Designing a minibinder for the UPF0102 protein AD998_17770

The target is AD998_17770, a UPF0102 protein from the Bacteroidota/Chlorobiota group. Its binding site spans several strands and the loops and helices beside them, mixing hydrophobic and charged side chains. The binder is a helical protein of 94 residues.

Target sequence: MGKQKKNTLAKGLEQEQKALAFLENKGYTLLAQNYRYKKGEIDLIVQKENWIVFVEVRFRASNEFGYPEQTISASKKKLLLQTAEQYTYETAWQGNIRFDVVAILGDTLEHFEDAII

Starting binder: MLSEEEERRLKERFEELFREHFDKLEKLLEEIEKKLEEGTATREDAERLAEEIERMREDEELRRGVKRFNGIGVLFVIIYYKIELKKILEALEQ

Structure prediction before any mutation:
């Protein structure tokens, strides 16, 4: 029997919904969720005033805190940028853009502005 | 474009800065936990921890290192100490 996984898709969607609710309470409005272009995907695209924000949601269980290697790979960053550029092209967006992280440790959530690119 | 040597030096500075913040938080949490066990912890202790967490969160040089060196683990350290702060505040309100 291989590793027993909890439903990873349902868990990921649950964490994204927590992140979205948190951002909406801060005044952000959802523009797109799980936006895809070629091989890239952006978890959440939100807007507040003259900012479109591309959000990566990251999750850890509450009792698994430690200093494991935690990276967004160079290839992942490249895909995020390509996907975001496509989104801004499709929407003709001329305002500011930002790449944020919403990090979730157990049930505690924090929003880190400008943390990726 | 920075040379490999300059990049290594910047990464070392990033790691040193993280360690400085982490060491301060570790010591402070340890002191507060001891005071809680002895019944001598105060709201001023919690305020000091909160101030150190905020210094780490608002450290622009650290934030630039997180971006440059993919140091997302630093973000989780900040959350961890915010959780510990909540526990301390709850203990003080009883």
């Amino acid at each position: 029997m291989g590793k027993q996984k909890k439903n990873t898709l349902a868990k990921g969607l649950e964490q994204e919904q927590k992140a979205l609710a948190f951002l909406e309470n801060k005044g952000y409005t959802l523009l797109a969720q799980n936006y895809r272009y070629k091989k890239g995907e952006i978890d959440l695209i939100v807007q507040k005033e003259n900012w479109i924000v591309f959000v990566e949601v990251r999750f850890r269980a509450s009792n698994e805190f430690g200093y494991p290697e935690q990276t967004i790979s160079a290839s992942k960053k490249k895909l995020l940028l390509q996907t975001a550029e496509q989104y801004t092209y499709e929407t003709a967006w001329q305002g500011n853009i930002r790449f944020d992280v919403v990090a979730i440790l157990g049930d505690t959530l924090e929003h880190f502005e400008d943390a990726i690119i | 474009m920075l040379s490999e040597e300059e990049e290594r030096r910047l990464k070392e500075r990033f790691e040193e800065l993280f360690r400085e913040h982490f060491d301060k938080l570790e010591k402070l949490l340890e002191e507060i936990e001891k005071k809680l066990e002895e019944g001598t912890a105060t709201r001023e202790d919690a305020e000091r921890l909160a101030e150190e967490i905020e210094r780490m969160r608002e450290d622009e040089e650290l934030r630039r290192g997180v971006k440059r060196f993919n140091g997302i683990g630093v973000l989780f350290v900040i959350i961890y100490y915010k959780i510990e702060l909540k526990k301390i505040l709850e203990a003080l309100e009883q």

All structures and binding effects here are computed, not measured, and may be mistaken. Each variant is made from the running best and compared with it. Substitutions are always in the binder.

1. True or false: the I79T variant binds less tightly than the starting design. Prediction: true. Binder I79, in helix 4, rests against target A103, L105, T108, E110 and F112. With threonine, the complex cannot be modelled reliably. A smaller, more polar side chain probably covers this largely hydrophobic patch less well in the present arrangement. The starting design remains the running best.

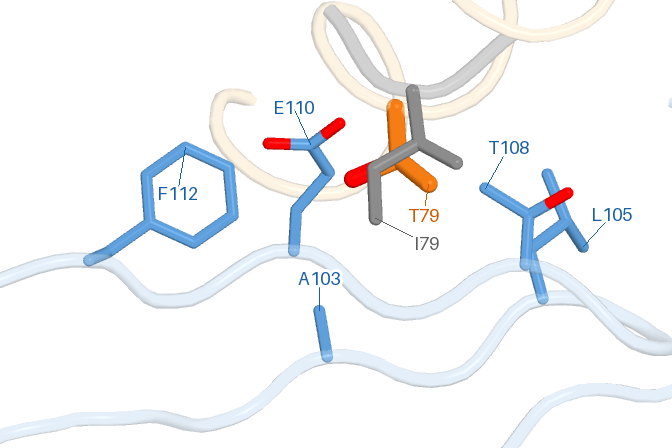
Binder substitution I79T near target A103, L105, T108, E110 and F112, with the old side chain gray, the new one orange and target residues blue. Dashes in these pictures mark polar contacts in a single prediction; the description keeps to bonds found in a majority of the models.

2. Does I83S tend to improve or spoil binding? Prediction: it tends to spoil it. One turn further along helix 4, binder I83 lies against target L105 and T108. The serine variant has no dependable placement, so its contacts are unknown, but lost hydrophobic contact is a plausible cost in this setting. The substitution is dropped.

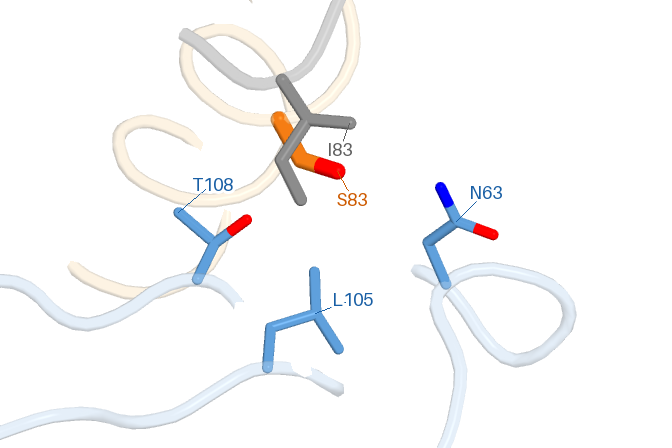
Binder substitution I83S with target N63, L105 and T108.

3. Is the G71A variant a gain or a loss for binding? Prediction: seemingly a gain. Binder G71, in the loop before helix 4, only grazes target Q70, and alanine brushes P68, Q70 and T71. Such light contacts explain little, though alanine may help by making the loop less flexible. G71A is carried forward.

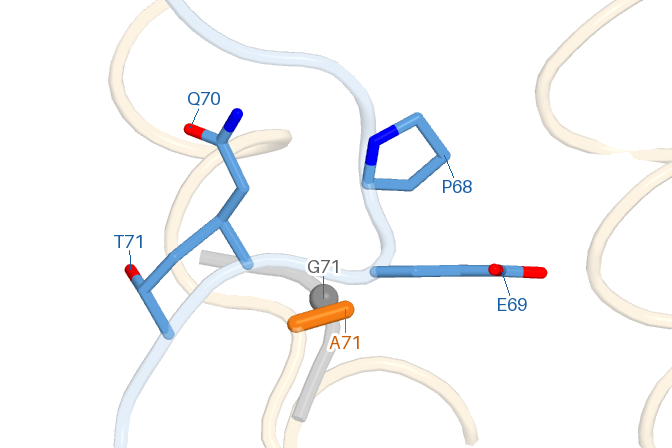
Binder substitution G71A with target P68, E69, Q70 and T71.

4. How would you label the F22V variant: gain, loss or neutral? Prediction: gain. Neither phenylalanine nor valine at this helix 1 position keeps a steady hold on the target, so the contacts do not explain the result. The smaller side chain might change how the binder's own helices settle together. F22V joins the running best.

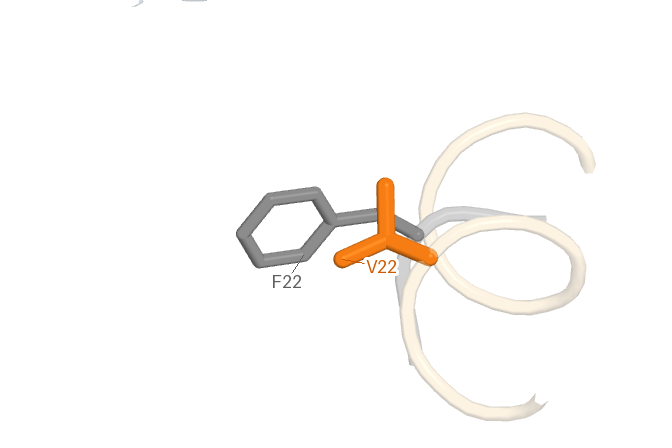
Binder substitution F22V, with no target residue close enough to draw.

5. What is the binding outcome of E84Q? Prediction: essentially unchanged binding. The substitution removes a negative charge from helix 4, at a position where neither side chain makes lasting contact with the target. Binder F76 picks up target F59, with no evident benefit. The running best stands.

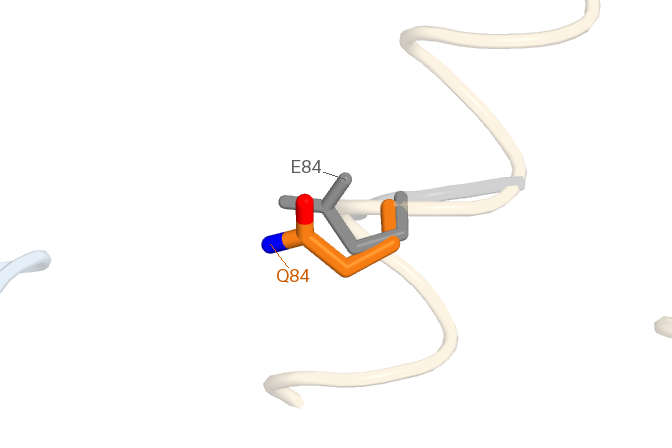
Binder substitution E84Q, with no target residue within drawing range.

6. True or false: the K82F variant binds less tightly than the running best. Prediction: false; binding is roughly equal. Binder K82, in helix 4, lies against target E110 and forms a salt bridge with it. Phenylalanine keeps the contact but cannot pair with the charge, which suggests that this bridge is dispensable or that the ring makes up for it. K82 stays.

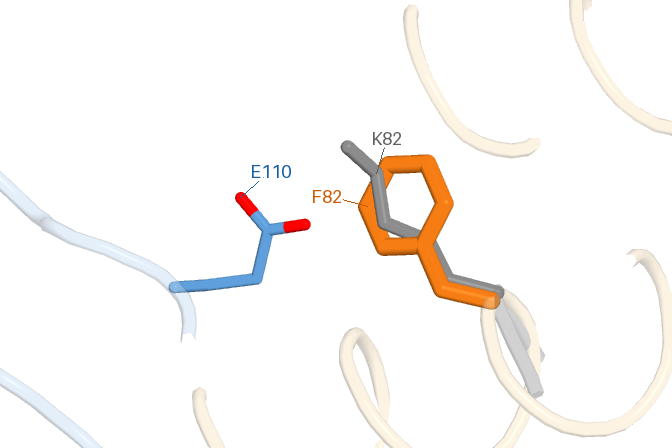
Binder substitution K82F beside target E110.

7. Does E15Y tend to improve or spoil binding? Prediction: it seems to do neither. Binder E15, in helix 1, touches target Y67. Tyrosine instead rests against target P68 and hydrogen-bonds to its backbone, while binder I72 loses touch with target R58. The new contacts may simply offset the old ones, and the substitution is not kept.

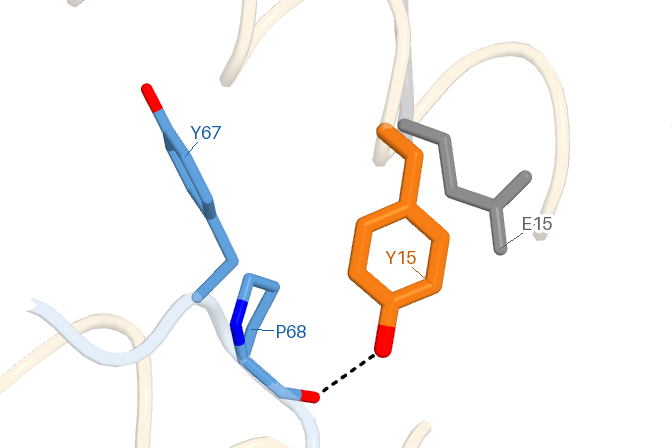
Binder substitution E15Y with target Y67 and P68.

8. Is the variant combining K67L, G73H, L75R and K82N a gain or a loss? Prediction: seemingly a large loss. In the running best, binder K67 in helix 3 forms a salt bridge with target D114, touches A115 and makes a backbone hydrogen bond to K77. In helix 4, binder G73 shares a backbone hydrogen bond with target Q70, L75 sits against target V101 and F112, and K82 pairs with target E110.

The variant cannot be placed with confidence. Putting charged arginine against a hydrophobic patch is a likely problem, as is removing the salt bridges, but no single substitution can be blamed. All are discarded.

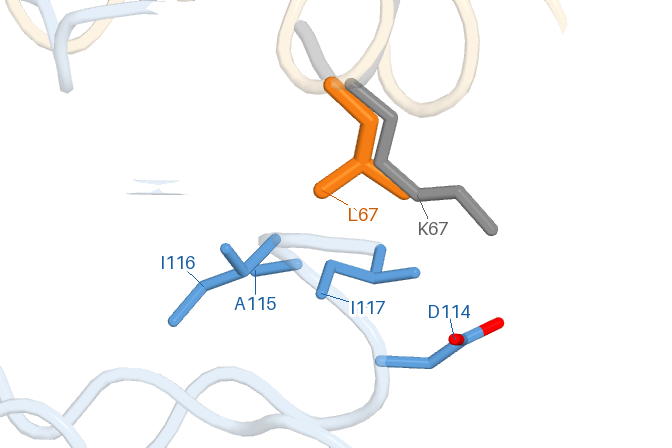
Binder substitution K67L, laid onto the earlier design's pose, with target D114, A115, I116 and I117.

9. How would you label the variant with E15M, R57H, K67W and K82N: gain, loss or neutral? Prediction: a large loss. Binder R57, in helix 2, forms a salt bridge with target E110, hydrogen-bonds to the backbone of H111 and leans on F112. Replacing it along with K67 and K82 strips positive charges that face target E110 and D114, while E15M alters the residue next to target Y67. No trustworthy pose emerges. Lost charge pairing is a reasonable explanation, though the effects cannot be separated. The running best is unchanged.

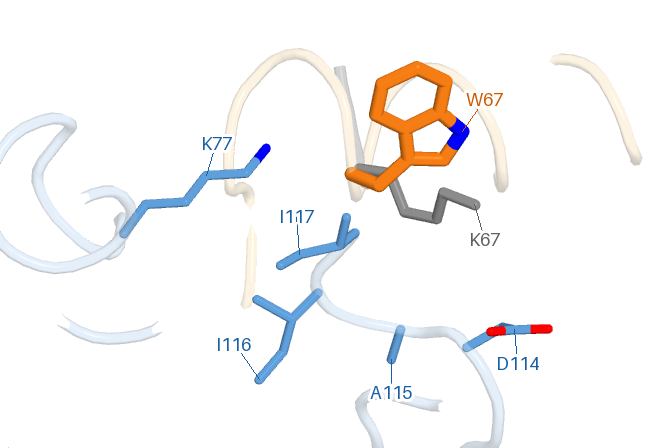
Binder substitution K67W with target K77, D114, A115, I116 and I117.

10. What is the binding outcome of K11F, F14L, Y80A and E84Q together? Prediction: improved binding. In helix 1, binder K11 has no steady partner, whereas phenylalanine reaches target E69. Position 14 stays clear of the target. In helix 4, binder Y80 by now only skims target L105, and alanine settles against F65, while position 84 still makes no lasting contact.

Elsewhere, binder K67 gains target I116 and I117 and binder F76 gains F59, though binder K67 and N70 both let go of target K77. Trimming the tyrosine may let helix 4 sit closer, but only E84Q has been tried alone, and it made little difference. All four substitutions are carried forward.

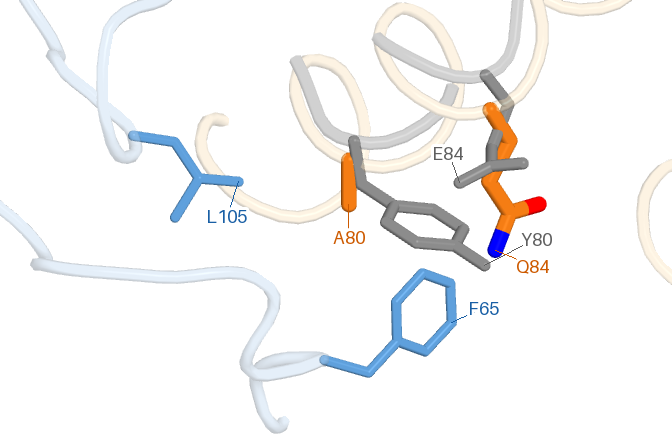
Binder substitutions Y80A and E84Q with target F65 and L105.

11. True or false: the I72Y variant binds less tightly than the running best. Prediction: true, it binds less tightly. Binder I72, at the start of helix 4, touches target R58. Tyrosine gives that up and only glances off target E69 and I116. Binder K67 gains hydrogen bonds to target K77 and I117, evidently not enough to compensate. The larger ring seems to find no snug fit in this pose, and the variant is set aside.

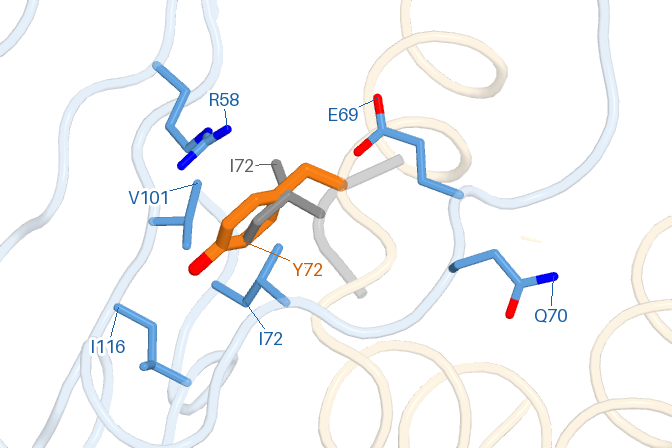
Binder substitution I72Y with target R58, E69, Q70, I72, V101 and I116.

12. Does R57M tend to improve or spoil binding? Prediction: it tends to spoil it. Methionine is long and flexible, but lacks arginine's charged, hydrogen-bonding tip. The salt bridge to target E110, the bond to the H111 backbone and the contact with F112 all go, leaving a faint touch on E110. Binder F11 also loses target E69. As a lone substitution, this is good evidence that the arginine matters, and R57 stays.

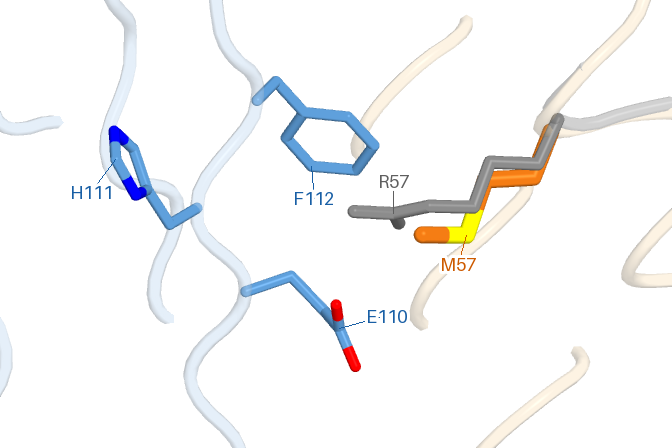
Binder substitution R57M with target E110, H111 and F112.

13. Is the variant combining I72Y, G73E, F76E and I79T a gain or a loss? Prediction: seemingly a gain. All four lie in helix 4, and the binder shifts on the target. Where binder I72 touched target R58, tyrosine now nestles among E56, R58, S75, V101 and I116. Binder G73 scarcely reached target R60 and Y67, but glutamate meets target Q70 and I72 and hydrogen-bonds to S73.

Binder F76 lay across target R58, F59, R60, A103 and L105, whereas glutamate forms salt bridges with both arginines. Binder T79 keeps only target L105 and E110 from isoleucine's broader patch. Binder F11 moves from target E69 to I72, S73 and A74, while binder F18 loses target P68 and binder R63 loses its bond to target E113.

I72Y and I79T were each predicted losses alone, so the shifted pose probably gives them surroundings that suit them better. Pairing an acid with the arginines may encourage that shift, but the credit belongs to the set, which is carried forward.

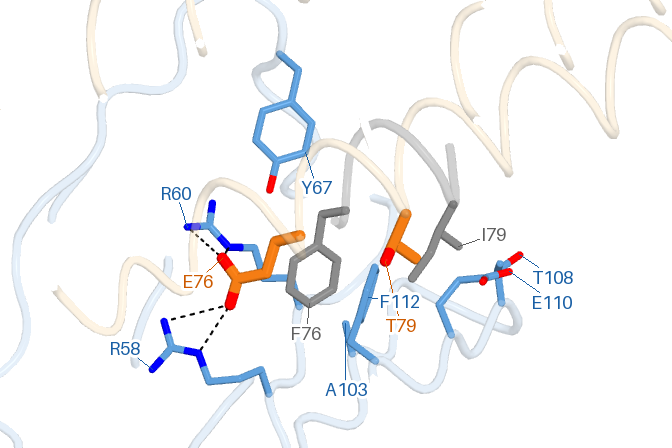
Binder substitutions F76E and I79T with target R58, R60, Y67, A103, T108, E110 and F112.

14. How would you label I83S on this running best: gain, loss or neutral? Prediction: gain. Serine gives up isoleucine's contact with target L105 but stays against T108 and hydrogen-bonds to it, while binder K86 loses its own bond to that threonine. Binder T79 trades target L105 for A103, and binder V22 leaves target P68. Binder F18 and N70 gain target Q70 and S75, respectively.

The same substitution was a predicted loss in variant 2. The remodelled helix 4 plausibly now positions a small hydroxyl group to good effect and relies less on hydrophobic bulk. I83S is kept.

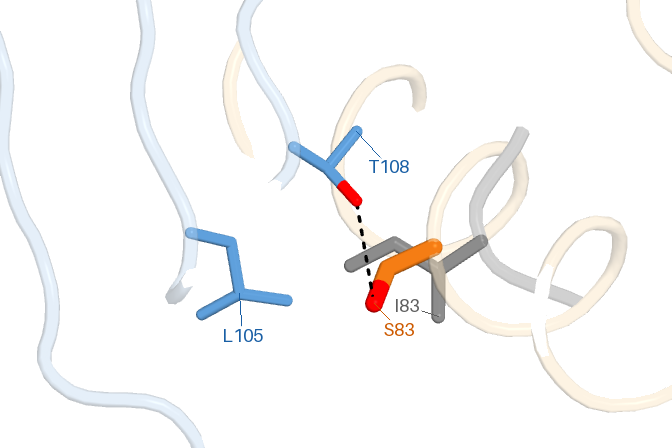
Binder substitution I83S with target L105 and T108.

15. What is the binding outcome of F11H, L14Y, R57I and A80I together? Prediction: greatly impaired binding. Binder F11 covers target I72, S73 and A74, and binder L14 also touches that isoleucine. Histidine hardly reaches it, and tyrosine makes no steady contact. Isoleucine at binder position 57 loses the arginine's hold on target E110, H111 and F112. Binder A80 sits against target Y67 and makes a backbone hydrogen bond to it, whereas isoleucine meets L105 instead.

The pose shifts, and binder F18 and R19 lose contacts around target P68, Q70 and I72. Losing R57 probably contributes, as in variant 12, but helix 1 comes loose too. None of these substitutions is kept.

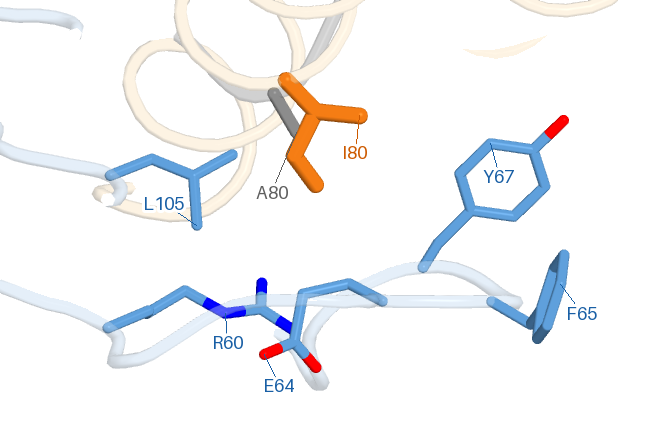
Binder substitution A80I with target R60, E64, F65, Y67 and L105.

16. True or false: the variant with R19N, E26R, R57Y and Y72W binds less tightly than the running best. Prediction: true, and by a wide margin. In helix 1, binder R19 hydrogen-bonds to the backbone of target P68 and Q70, and binder E26 touches P68. Neither replacement keeps a steady contact. Tyrosine at binder position 57 retains target F112 but not the polar links to E110 and H111. Tryptophan at binder position 72 retains target E56, R58 and I116 but loses S75 and V101.

Binder K67 gains a backbone bond to target I117, but it and binder R68 lose theirs to target K77, and binder F11 loses target S73. The damage may well be shared among several sites, and the variant is dropped.

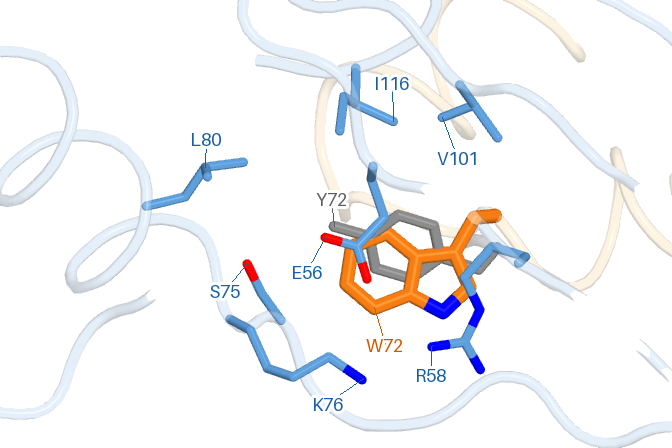
Binder substitution Y72W with target E56, R58, S75, K76, L80, V101 and I116.

The best design overall is variant 14, which carries K11F, F14L, F22V, G71A, I72Y, G73E, F76E, I79T, Y80A, I83S and E84Q. It is predicted to bind far better than the starting design, and its interface is modelled with confidence.

Final binder: MLSEEEERRLFERLEELFREHVDKLEKLLEEIEKKLEEGTATREDAERLAEEIERMREDEELRRGVKRFNAYEVLEVITAYKSQLKKILEALEQ

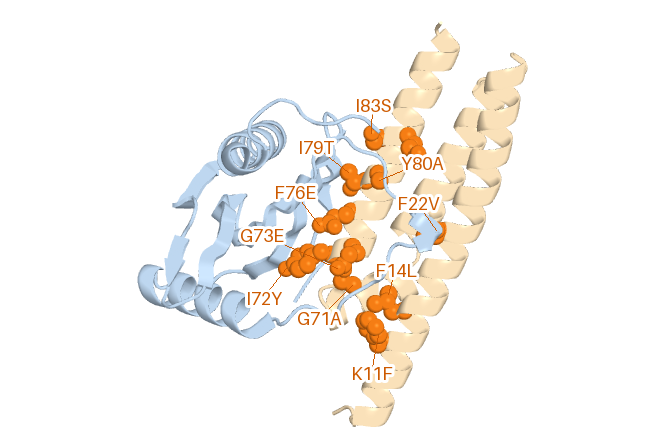
The whole final complex, with the target pale blue, the binder pale orange and side chains that differ from the start shown as orange spheres.

What does this target want from a binder? The predictions favor a helix 4 that matches the mixed chemistry of the strands. Binder L75 and I78 provide hydrophobic cover for target F112, E76 pairs with target R58 and R60, and Y72 fits between target E56, R58, V101 and I116. Binder E73 hydrogen-bonds to target S73, and small side chains at binder positions 79, 80 and 83 meet target A103, Y67 and T108. Several of these arrived together, so they are best treated as a set.

Around that helix, the predictions favor arginine at binder position 57, facing target E110 and H111. The best models also keep binder K67 paired with target D114, hydrophobic F11, L14 and F18 around target I72, and binder R19 bonded to the target backbone at P68 and Q70. The charge at binder position 82 appears less important, at least in the earlier pose.

The clearest thing to avoid is replacing R57, since every variant that does so is predicted to bind worse. Arginine at binder position 75, loss of K67 and more bulk at position 80 also deserve caution, though each was tried only alongside other changes. Finally, avoid judging a side chain apart from its pose: Y72, T79 and S83 are each predicted losses on earlier designs, yet all belong to the best one.